The target is UDP-N-acetylglucosamine kinase from Actinomycetes.

Target sequence: MNEALLITGTVGAGKTSVAEALGDLLAERGTPHAVIDLDWLRCMWPAPPGDPFNGAITLRNLRAMAENFVVAGARRLILAGVIESRAERDAHQDALSMPLTVCRLRVDLTVVRERLRRRNPDQPWFLDRASELDRILEREKVEDVVVDTTTASLSQAAAAVSSAVGW

Starting minibinder sequence: SISKESLKSLRKDAQELRDKAKRRKASGSGSAILSLIIAMLKNMIEVLDEAIKNNDLSVFRGYADMLIFLQRLV

A model of the two together, with the target as the first chain:
């Protein structure tokens, strides 16, 4: 059975790194899989009218890429990215045409802010966005499960996500 | 909280990243995607300038996320 998992969370929560670590864990188990960073699917200029962030092409690319990976033998698709509403979740589910589980990484905002300051000092808008998105995710409840990874290593986080979603 | 200062800060860092991307392209050692990144940042800066002028905070979320991603590439 083919399944998809979206690893989401606020900026600085480690979405891409945890997705890659989960891929490593699946590889160790011999589970055929693919990893998709949703941000890479939106790199297009100019943006179509009314779609400044390339949302529609992102979904078309996701559908095509998912189909190709499944044909090539992948059984688990790991996605990393942000979904801010249940409508956006539904659109991704429709594009994938397979069961989608959404796992939200929760990281204490103090730790997130420390990570962001270390990576990009003197960028207050970055911290503003992290706090805003965290609040949106708490309100919108787009996820099926929440995994707190505040004190986890990447391998511990991947194992916790695997356990929480039944992978 | 998001403010006009958030937009000004974002605009400043978008310009700095665009300048960095241009320098990498000029050195001949950048990725093939640098021209796309430079064009995306030009558009972002133009929109942010208008938004700052009009005190329109609604554009912050999308362009903040875009800059976060583009910073990883440059």
């Amino acid at each position: 059975m083919n399944e998809a998992l979206l690893i989401t969370g606020t900026v600085g929560a480690g979405k891409t790194s945890v997705a890659e670590a989960l891929g490593d864990l699946l590889a160790e188990r011999g589970t055929p899989h693919a990893v998709i960073d949703l941000d890479w699917l939106r790199c297009m200029w100019p943006a179509p009218p009314g779609d400044p962030f390339n949302g529609a092409i992102t979904l078309r690319n996701l559908r095509a890429m998912a189909e190709n990976f499944v044909v090539a033998g992948a059984r688990r698709l790991i996605l990393a990215g942000v979904i801010e509403s249940r409508a956006e979740r539904d659109a991704h589910q429709d594009a994938l045409s397979m069961p989608l589980t959404v796992c939200r990484l929760r990281v204490d905002l103090t730790v997130v802010r420390e990570r962001l300051r270390r990576r990009n000092p003197d960028q207050p808008w970055f911290l503003d966005r992290a706090s805003e998105l965290d609040r949106i995710l708490e309100r919108e409840k787009v996820e099926d499960v929440v995994v707190d990874t505040t004190t986890a290593s990447l391998s511990q986080a991947a194992a916790a996500v695997s356990s929480a979603v039944g992978w | 909280s998001i403010s006009k200062e958030s937009l000004k800060s974002l605009r400043k860092d978008a310009q700095e990243l665009r300048d960095k991307a241009k320098r990498r392209k000029a050195s001949g050692s950048g990725s093939a995607i640098l021209s796309l990144i430079i064009a995306m940042l030009k558009n972002m800066i133009e929109v942010l300038d208008e938004a700052i002028k009009n005190n329109d905070l609604s554009v912050f979320r999308g362009y903040a996320d875009m800059l976060i991603f583009l910073q990883r590439l440059v």

All structures and binding outcomes are computed predictions, untested by experiment.

The first design makes R72V in binder helix 3, where Arg72 forms a salt bridge with target Asp37. Predicted affinity is neither gained nor lost, and the edit is not kept. Val72 makes no lasting target contact, suggesting that this salt bridge adds little net benefit.

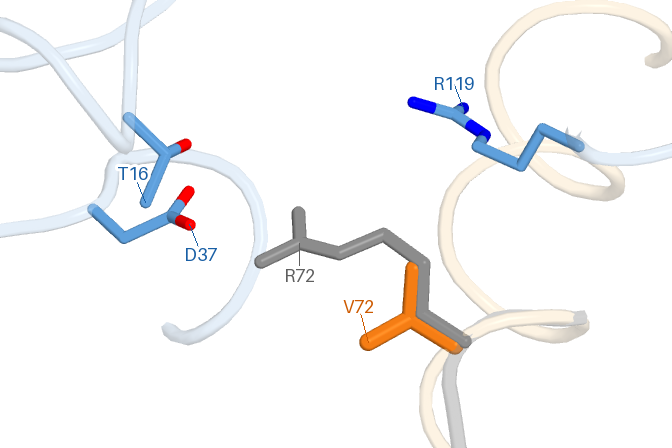
R72V is shown near target Thr16, Asp37 and Arg119, with the old side chain gray, the new one orange and target residues blue. The close-ups each come from a single predicted structure, whose polar contacts are dashed; a bond that most other predictions lack is treated as absent in the text.

In binder helix 1, D13F replaces an aspartate that lies against target Gln123 and Trp125 and hydrogen-bonds to the latter. The modelled complex appears about as stable as before, and Asp13 stays. Phe13 touches both residues and target Phe126 but lacks the hydrogen bond, while binder Gln71 loses its bond to target Gln123. Added packing may offset the lost polar contacts.

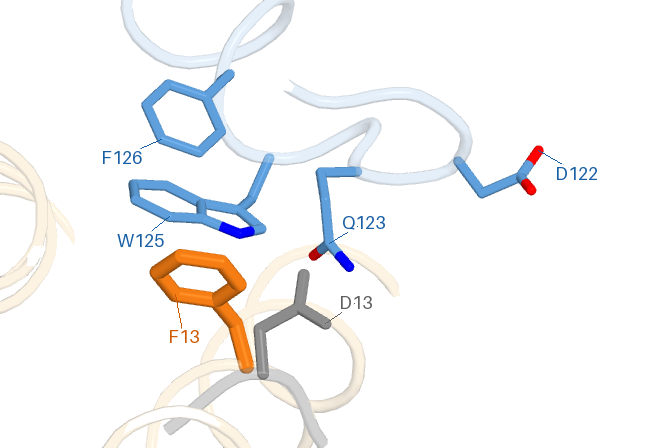
D13F is shown with target Gln123, Trp125 and Phe126.

F60H alters a helix 3 ring that rests against target Trp125 and Arg129. Predicted binding is weaker. His60 retains only the tryptophan contact, so a smaller, more polar ring probably covers this patch less well.

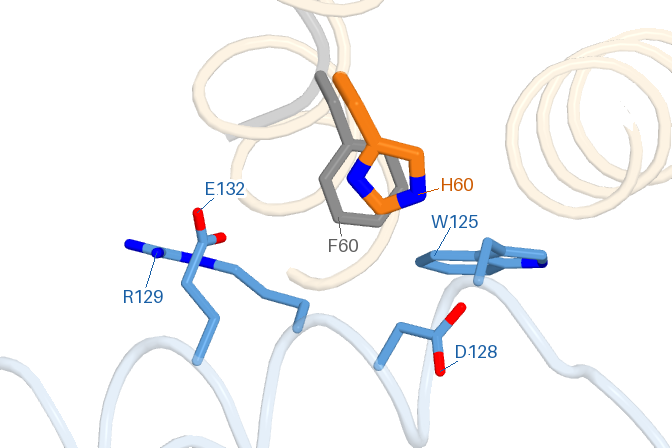
F60H is shown with target Trp125, Asp128 and Arg129.

D65I removes a helix 3 carboxylate that pairs with target Arg129 but also lies near the like charge of target Glu84. The edit greatly weakens the predicted association. The binder can no longer be placed reliably, so its new contacts are unknown. The salt bridge likely outweighs the repulsion, and a hydrophobic side chain may suit these charged surroundings poorly.

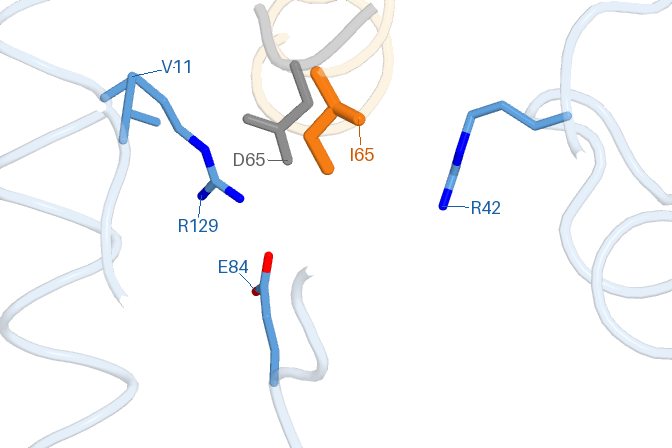
D65I is shown with target Arg42, Glu84 and Arg129.

The next design combines I33S and L34S in helix 2 with F60W and M66G in helix 3. Ile33 grazes target Trp40, Leu34 has no persistent target partner, Phe60 meets target Trp125 and Arg129, and Met66 meets target Phe53. This binder is predicted to grip the target worse, and its placement is uncertain. Lost hydrophobic bulk and a helix-loosening glycine could contribute, but no edit is isolated.

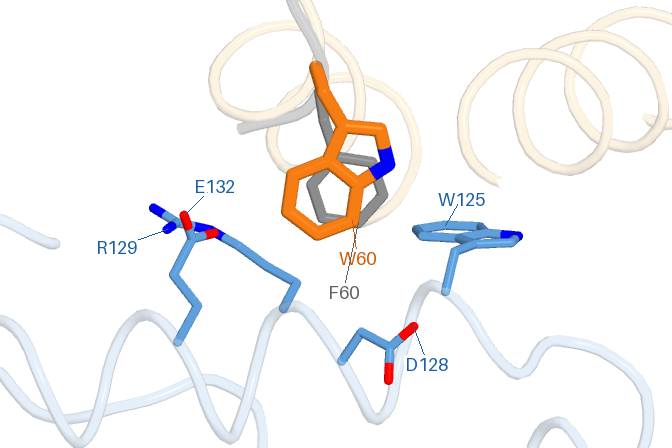
F60W is shown with target Trp125, Asp128 and Arg129.

A39W, N43I, A64E and I68L come together. In helix 2, Ala39 contacts target Trp45 and Asn43 skims it. In helix 3, Ala64 meets target Trp125 and Arg129, and Ile68 meets target Val11, Trp125 and Phe126. Predicted binding is severely impaired, and no dependable arrangement emerges. Crowding at either alanine site is plausible, though the effects cannot be separated.

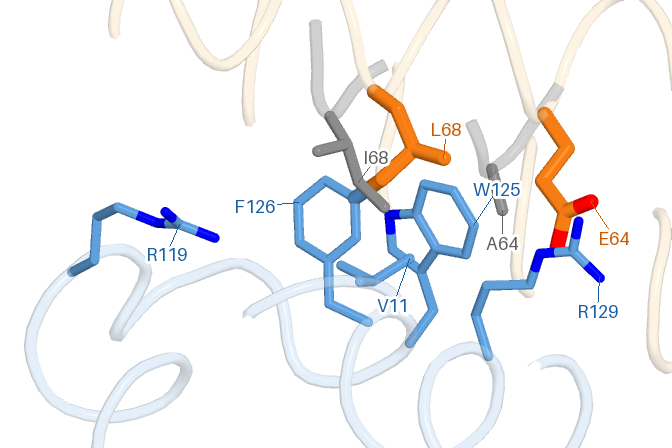
I68L and A64E are shown with target Val11, Trp125, Phe126 and Arg129.

A64I alone enlarges the binder alanine facing target Trp125 and Arg129. Some predicted affinity is lost. Ile64 keeps both partners, but binder Ile2 and Ser6 lose contact with target Asp128, and Ile2 also leaves target Glu132. The branched side chain may push the binder's N-terminal end away from the target.

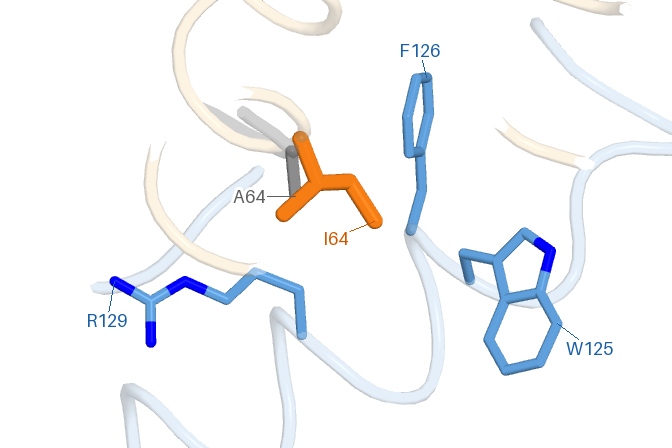
A64I is shown with target Trp125, Phe126 and Arg129.

I2K puts a positive charge in the binder's N-terminal loop, where Ile2 lies against target Asp128 and Glu132. The modelled complex appears less stable. Lys2 forms a salt bridge with target Glu132, but the hydrogen bond from binder Ser6 to target Asp128 disappears, along with some packing by binder Ser9 and Phe60. The ion pair apparently does not repay these losses.

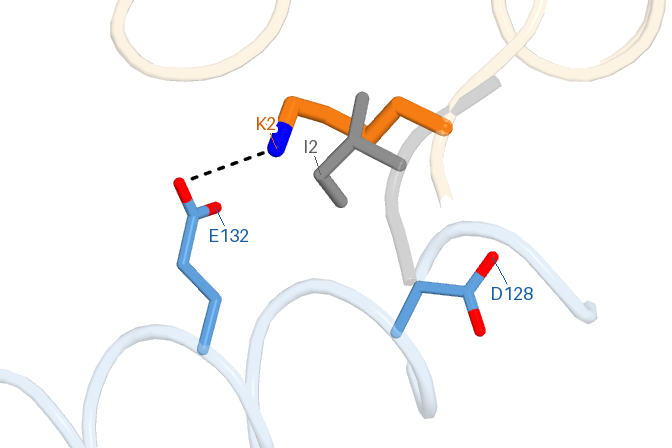
I2K is shown with target Asp128 and Glu132.

L10A shortens a helix 1 leucine that leans on target Trp125. Computed binding is weaker. Ala10 still reaches the tryptophan, but a methyl group presumably buries less of its ring.

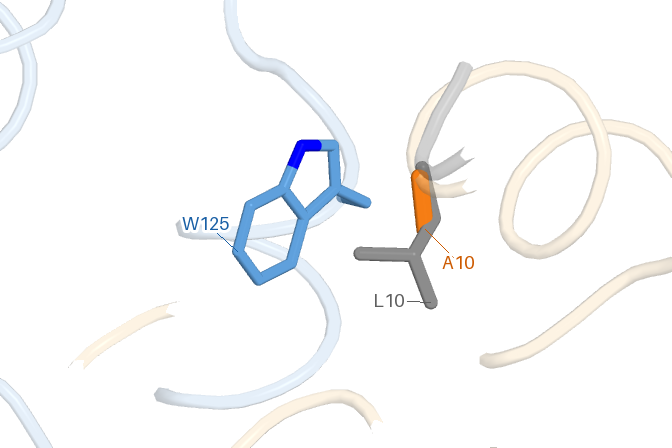
L10A is shown with target Trp125.

D13Q swaps the aspartate beside target Gln123 and Trp125 for a longer, neutral amide. The edit weakens the predicted association and leaves the binding geometry unresolved. Glutamine may be poorly placed to replace the hydrogen bond to target Trp125, while lacking phenylalanine's compensating ring.

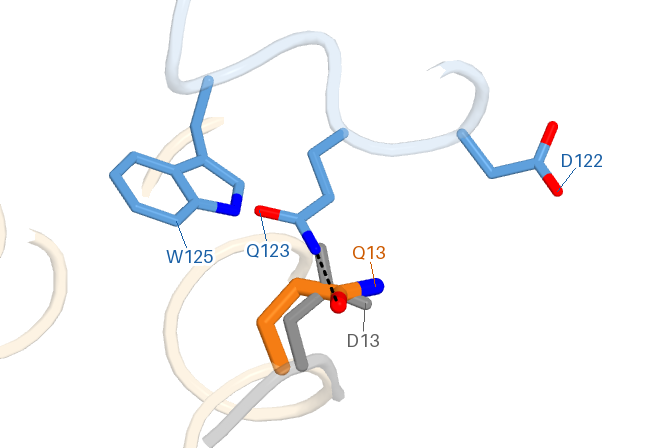
D13Q is shown with target Asp122, Gln123 and Trp125.

S9V, M40R, I68M and Q71M span the three binder helices. Ser9, Ile68 and Gln71 all touch target Trp125, Gln71 also hydrogen-bonds to target Gln123, and Met40 rests on target Trp45. This binder is expected to grip far worse, and its contacts cannot be assigned with confidence. Disturbing several neighbours of target Trp125 at once may be costly, although M40R could also contribute.

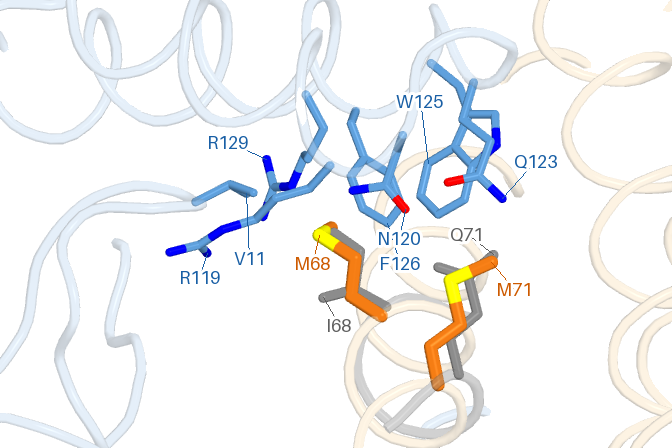
I68M and Q71M are shown with target Val11, Gln123, Trp125 and Phe126.

The starting sequence, still the best design so far, next receives L70Y at a helix 3 position with no sustained target contact. Predicted binding is greatly improved, and the edit is carried forward. Tyr70 has no regular target partner either, so the contacts do not explain the gain. An effect on the binder's own fold is one possibility.

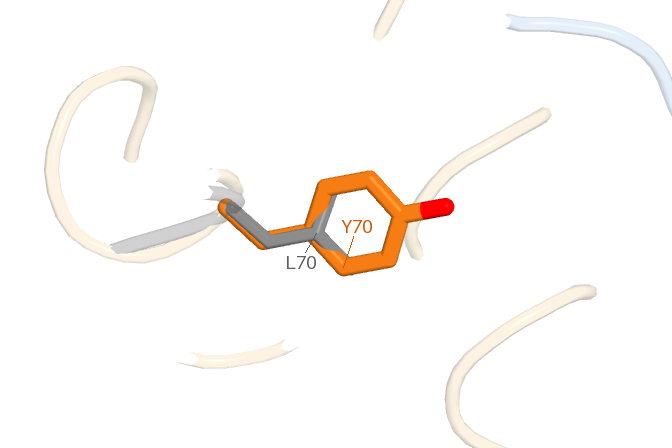
L70Y is shown with no target residue near enough to draw.

On the Tyr70 background, L73M changes a helix 3 leucine that sits against target Trp40. Predicted affinity falls, and Leu73 stays. Met73 touches the same tryptophan, so the contacts offer no clear reason, though flexible methionine may cost more to hold in place.

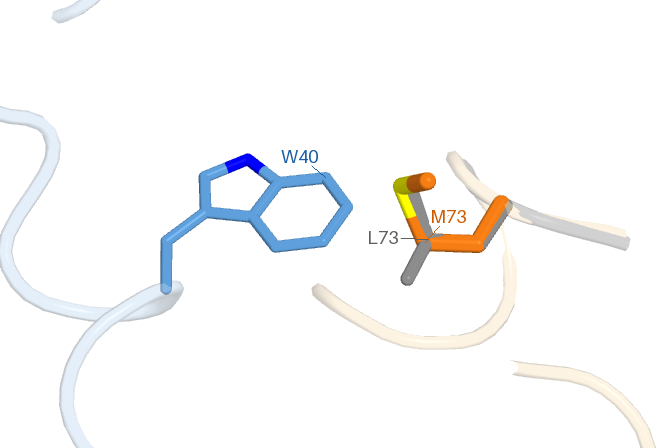
L73M is shown with target Trp40.

D13S puts a small hydroxyl side chain in place of the aspartate that touches target Gln123 and hydrogen-bonds to target Trp125. The modelled complex appears more stable than that of the best design so far, and D13S joins L70Y. Ser13 keeps both packing and hydrogen bonding with the tryptophan, and binder Ser9 gains a hydrogen bond to its backbone. Serine may supply the bond without the cost of partly burying a charge.

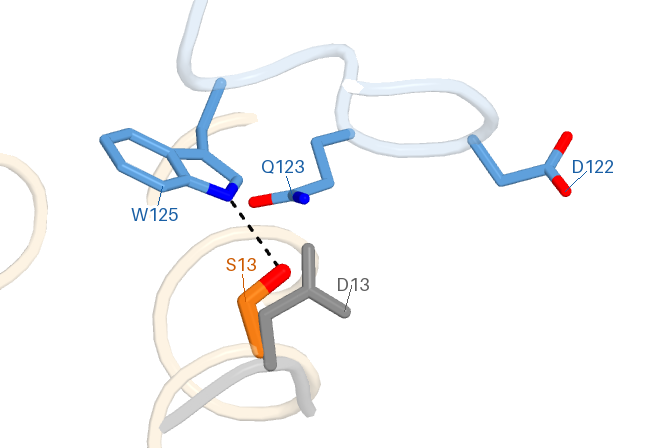
D13S is shown with target Asp122, Gln123 and Trp125.

S6T, M40K, R61P and M66Q follow as a group. Ser6 hydrogen-bonds to target Asp128, Met40 contacts target Trp45, Arg61 pairs with target Glu84 and touches target Arg129, and Met66 meets target Arg42 and Phe53. Predicted binding is stronger, and all four are kept. Thr6 now lies against target Trp125 and Asp128, while Lys40 retains target Trp45 and hydrogen-bonds to the backbone of target Met44. Pro61 and Gln66 make only marginal contact. The new interactions may outweigh those lost, but no single edit can be credited.

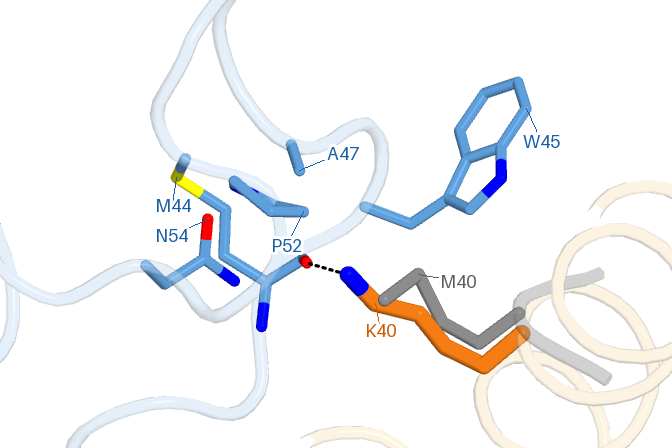
M40K is shown with target Met44, Trp45 and Asn54.

Another design combines L36F, F60Q, P61V and Y63F. Leu36 in helix 2 lies along target Cys43, Met44 and Trp45. Phe60 meets target Trp125 and Arg129, Pro61 grazes target Arg129 and Glu132, and Tyr63 meets target Phe53. The edits greatly weaken the predicted association and are dropped. Phe36 misses target Trp45 and Gln60 disengages, whereas Val61 stays peripheral and Phe63 keeps its partner. Losing the Phe60 ring is a plausible contributor, consistent with F60H, but is not isolated here.

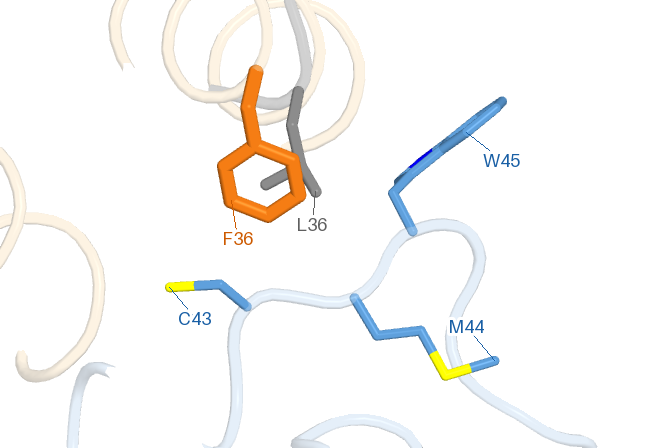
L36F is shown with target Cys43, Met44 and Trp45.

I2T, A39G, Y63R and R72K are also made together. Ile2 by now only brushes target Asp128 and Glu132, Ala39 contacts target Trp45, and Tyr63 contacts target Phe53. Arg72 hydrogen-bonds to target Thr16 and pairs with target Asp37 and Asp39. The predicted grip is far worse, and none is kept. Gly39 loses its contact, Thr2 and Arg63 scarcely reach the target, and Lys72 retains only target Asp39. Binder Ile33 and Leu36 both leave target Cys43, so a loosened helix 2 may be part of the combined effect.

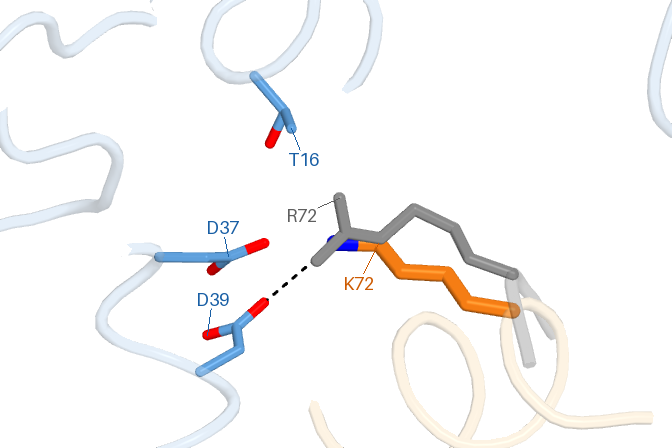
R72K is shown with target Thr16, Asp37 and Asp39.

K40Y replaces the helix 2 lysine that lies against target Trp45 and bonds to the backbone of target Met44. Predicted binding is impaired, and Lys40 stays. Tyr40 keeps the tryptophan contact without the hydrogen bond, and binder Leu36 loses target Cys43. Lysine probably fits better because its aliphatic stem packs while its amine reaches the backbone.

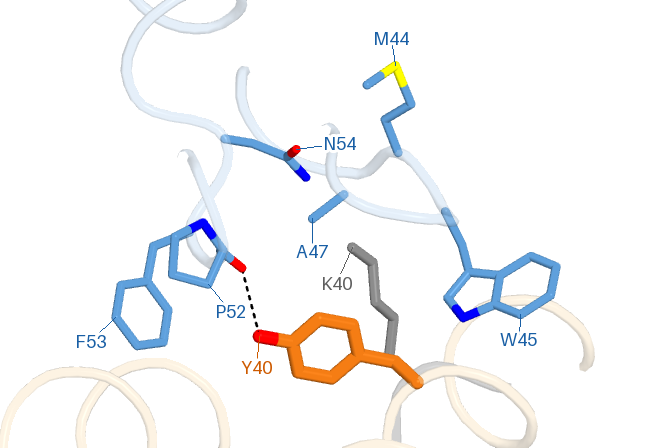
K40Y is shown with target Met44, Trp45 and Phe53.

The best design overall carries S6T, D13S, M40K, R61P, M66Q and L70Y. Its interface is confidently modelled, and it is predicted to bind far better than the start.

Final sequence: SISKETLKSLRKSAQELRDKAKRRKASGSGSAILSLIIAKLKNMIEVLDEAIKNNDLSVFPGYADQLIFYQRLV

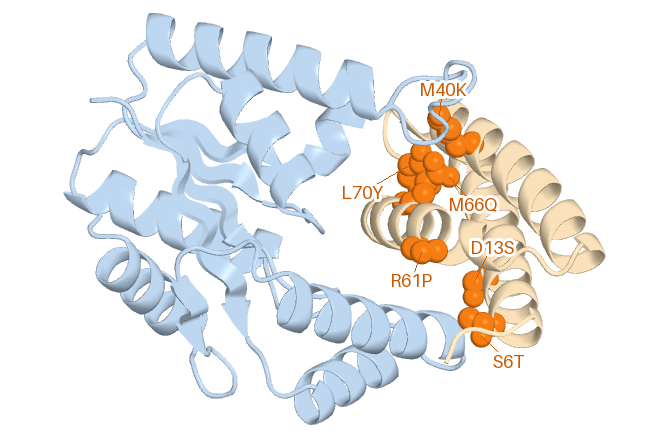
The whole final complex is shown with the target pale blue, the binder pale orange and side chains that differ from the start as orange spheres.

The predictions favor a binder that surrounds target Trp125, here with Thr6, Ser9, Leu10 and Ser13 from helix 1 and Phe60, Ala64, Leu67 and Ile68 from helix 3. Single edits support leucine's bulk at 10, a small neutral hydrogen-bonding residue at 13, a nonpolar ring at 60, a small side chain at 64 and an acid at 65 to pair with target Arg129.

A second patch, target Trp40 and Cys43 through Trp45, is covered by binder Ile33, Leu36, Ala39, Lys40, Phe69 and Leu73, while binder Tyr63 meets target Phe53. The predictions prefer lysine to tyrosine at 40 and leucine to methionine at 73. They also strongly favor tyrosine at 70 despite its lack of a steady target partner.

They disfavor thinning the packing around target Trp125, crowding position 64, making position 65 hydrophobic, and placing glutamine at 13 or lysine at 2. A salt bridge alone is a poor guide to predicted affinity: the one from binder Asp65 appears important, the starting one from Arg72 appears dispensable, and the one from Lys2 accompanies a net loss.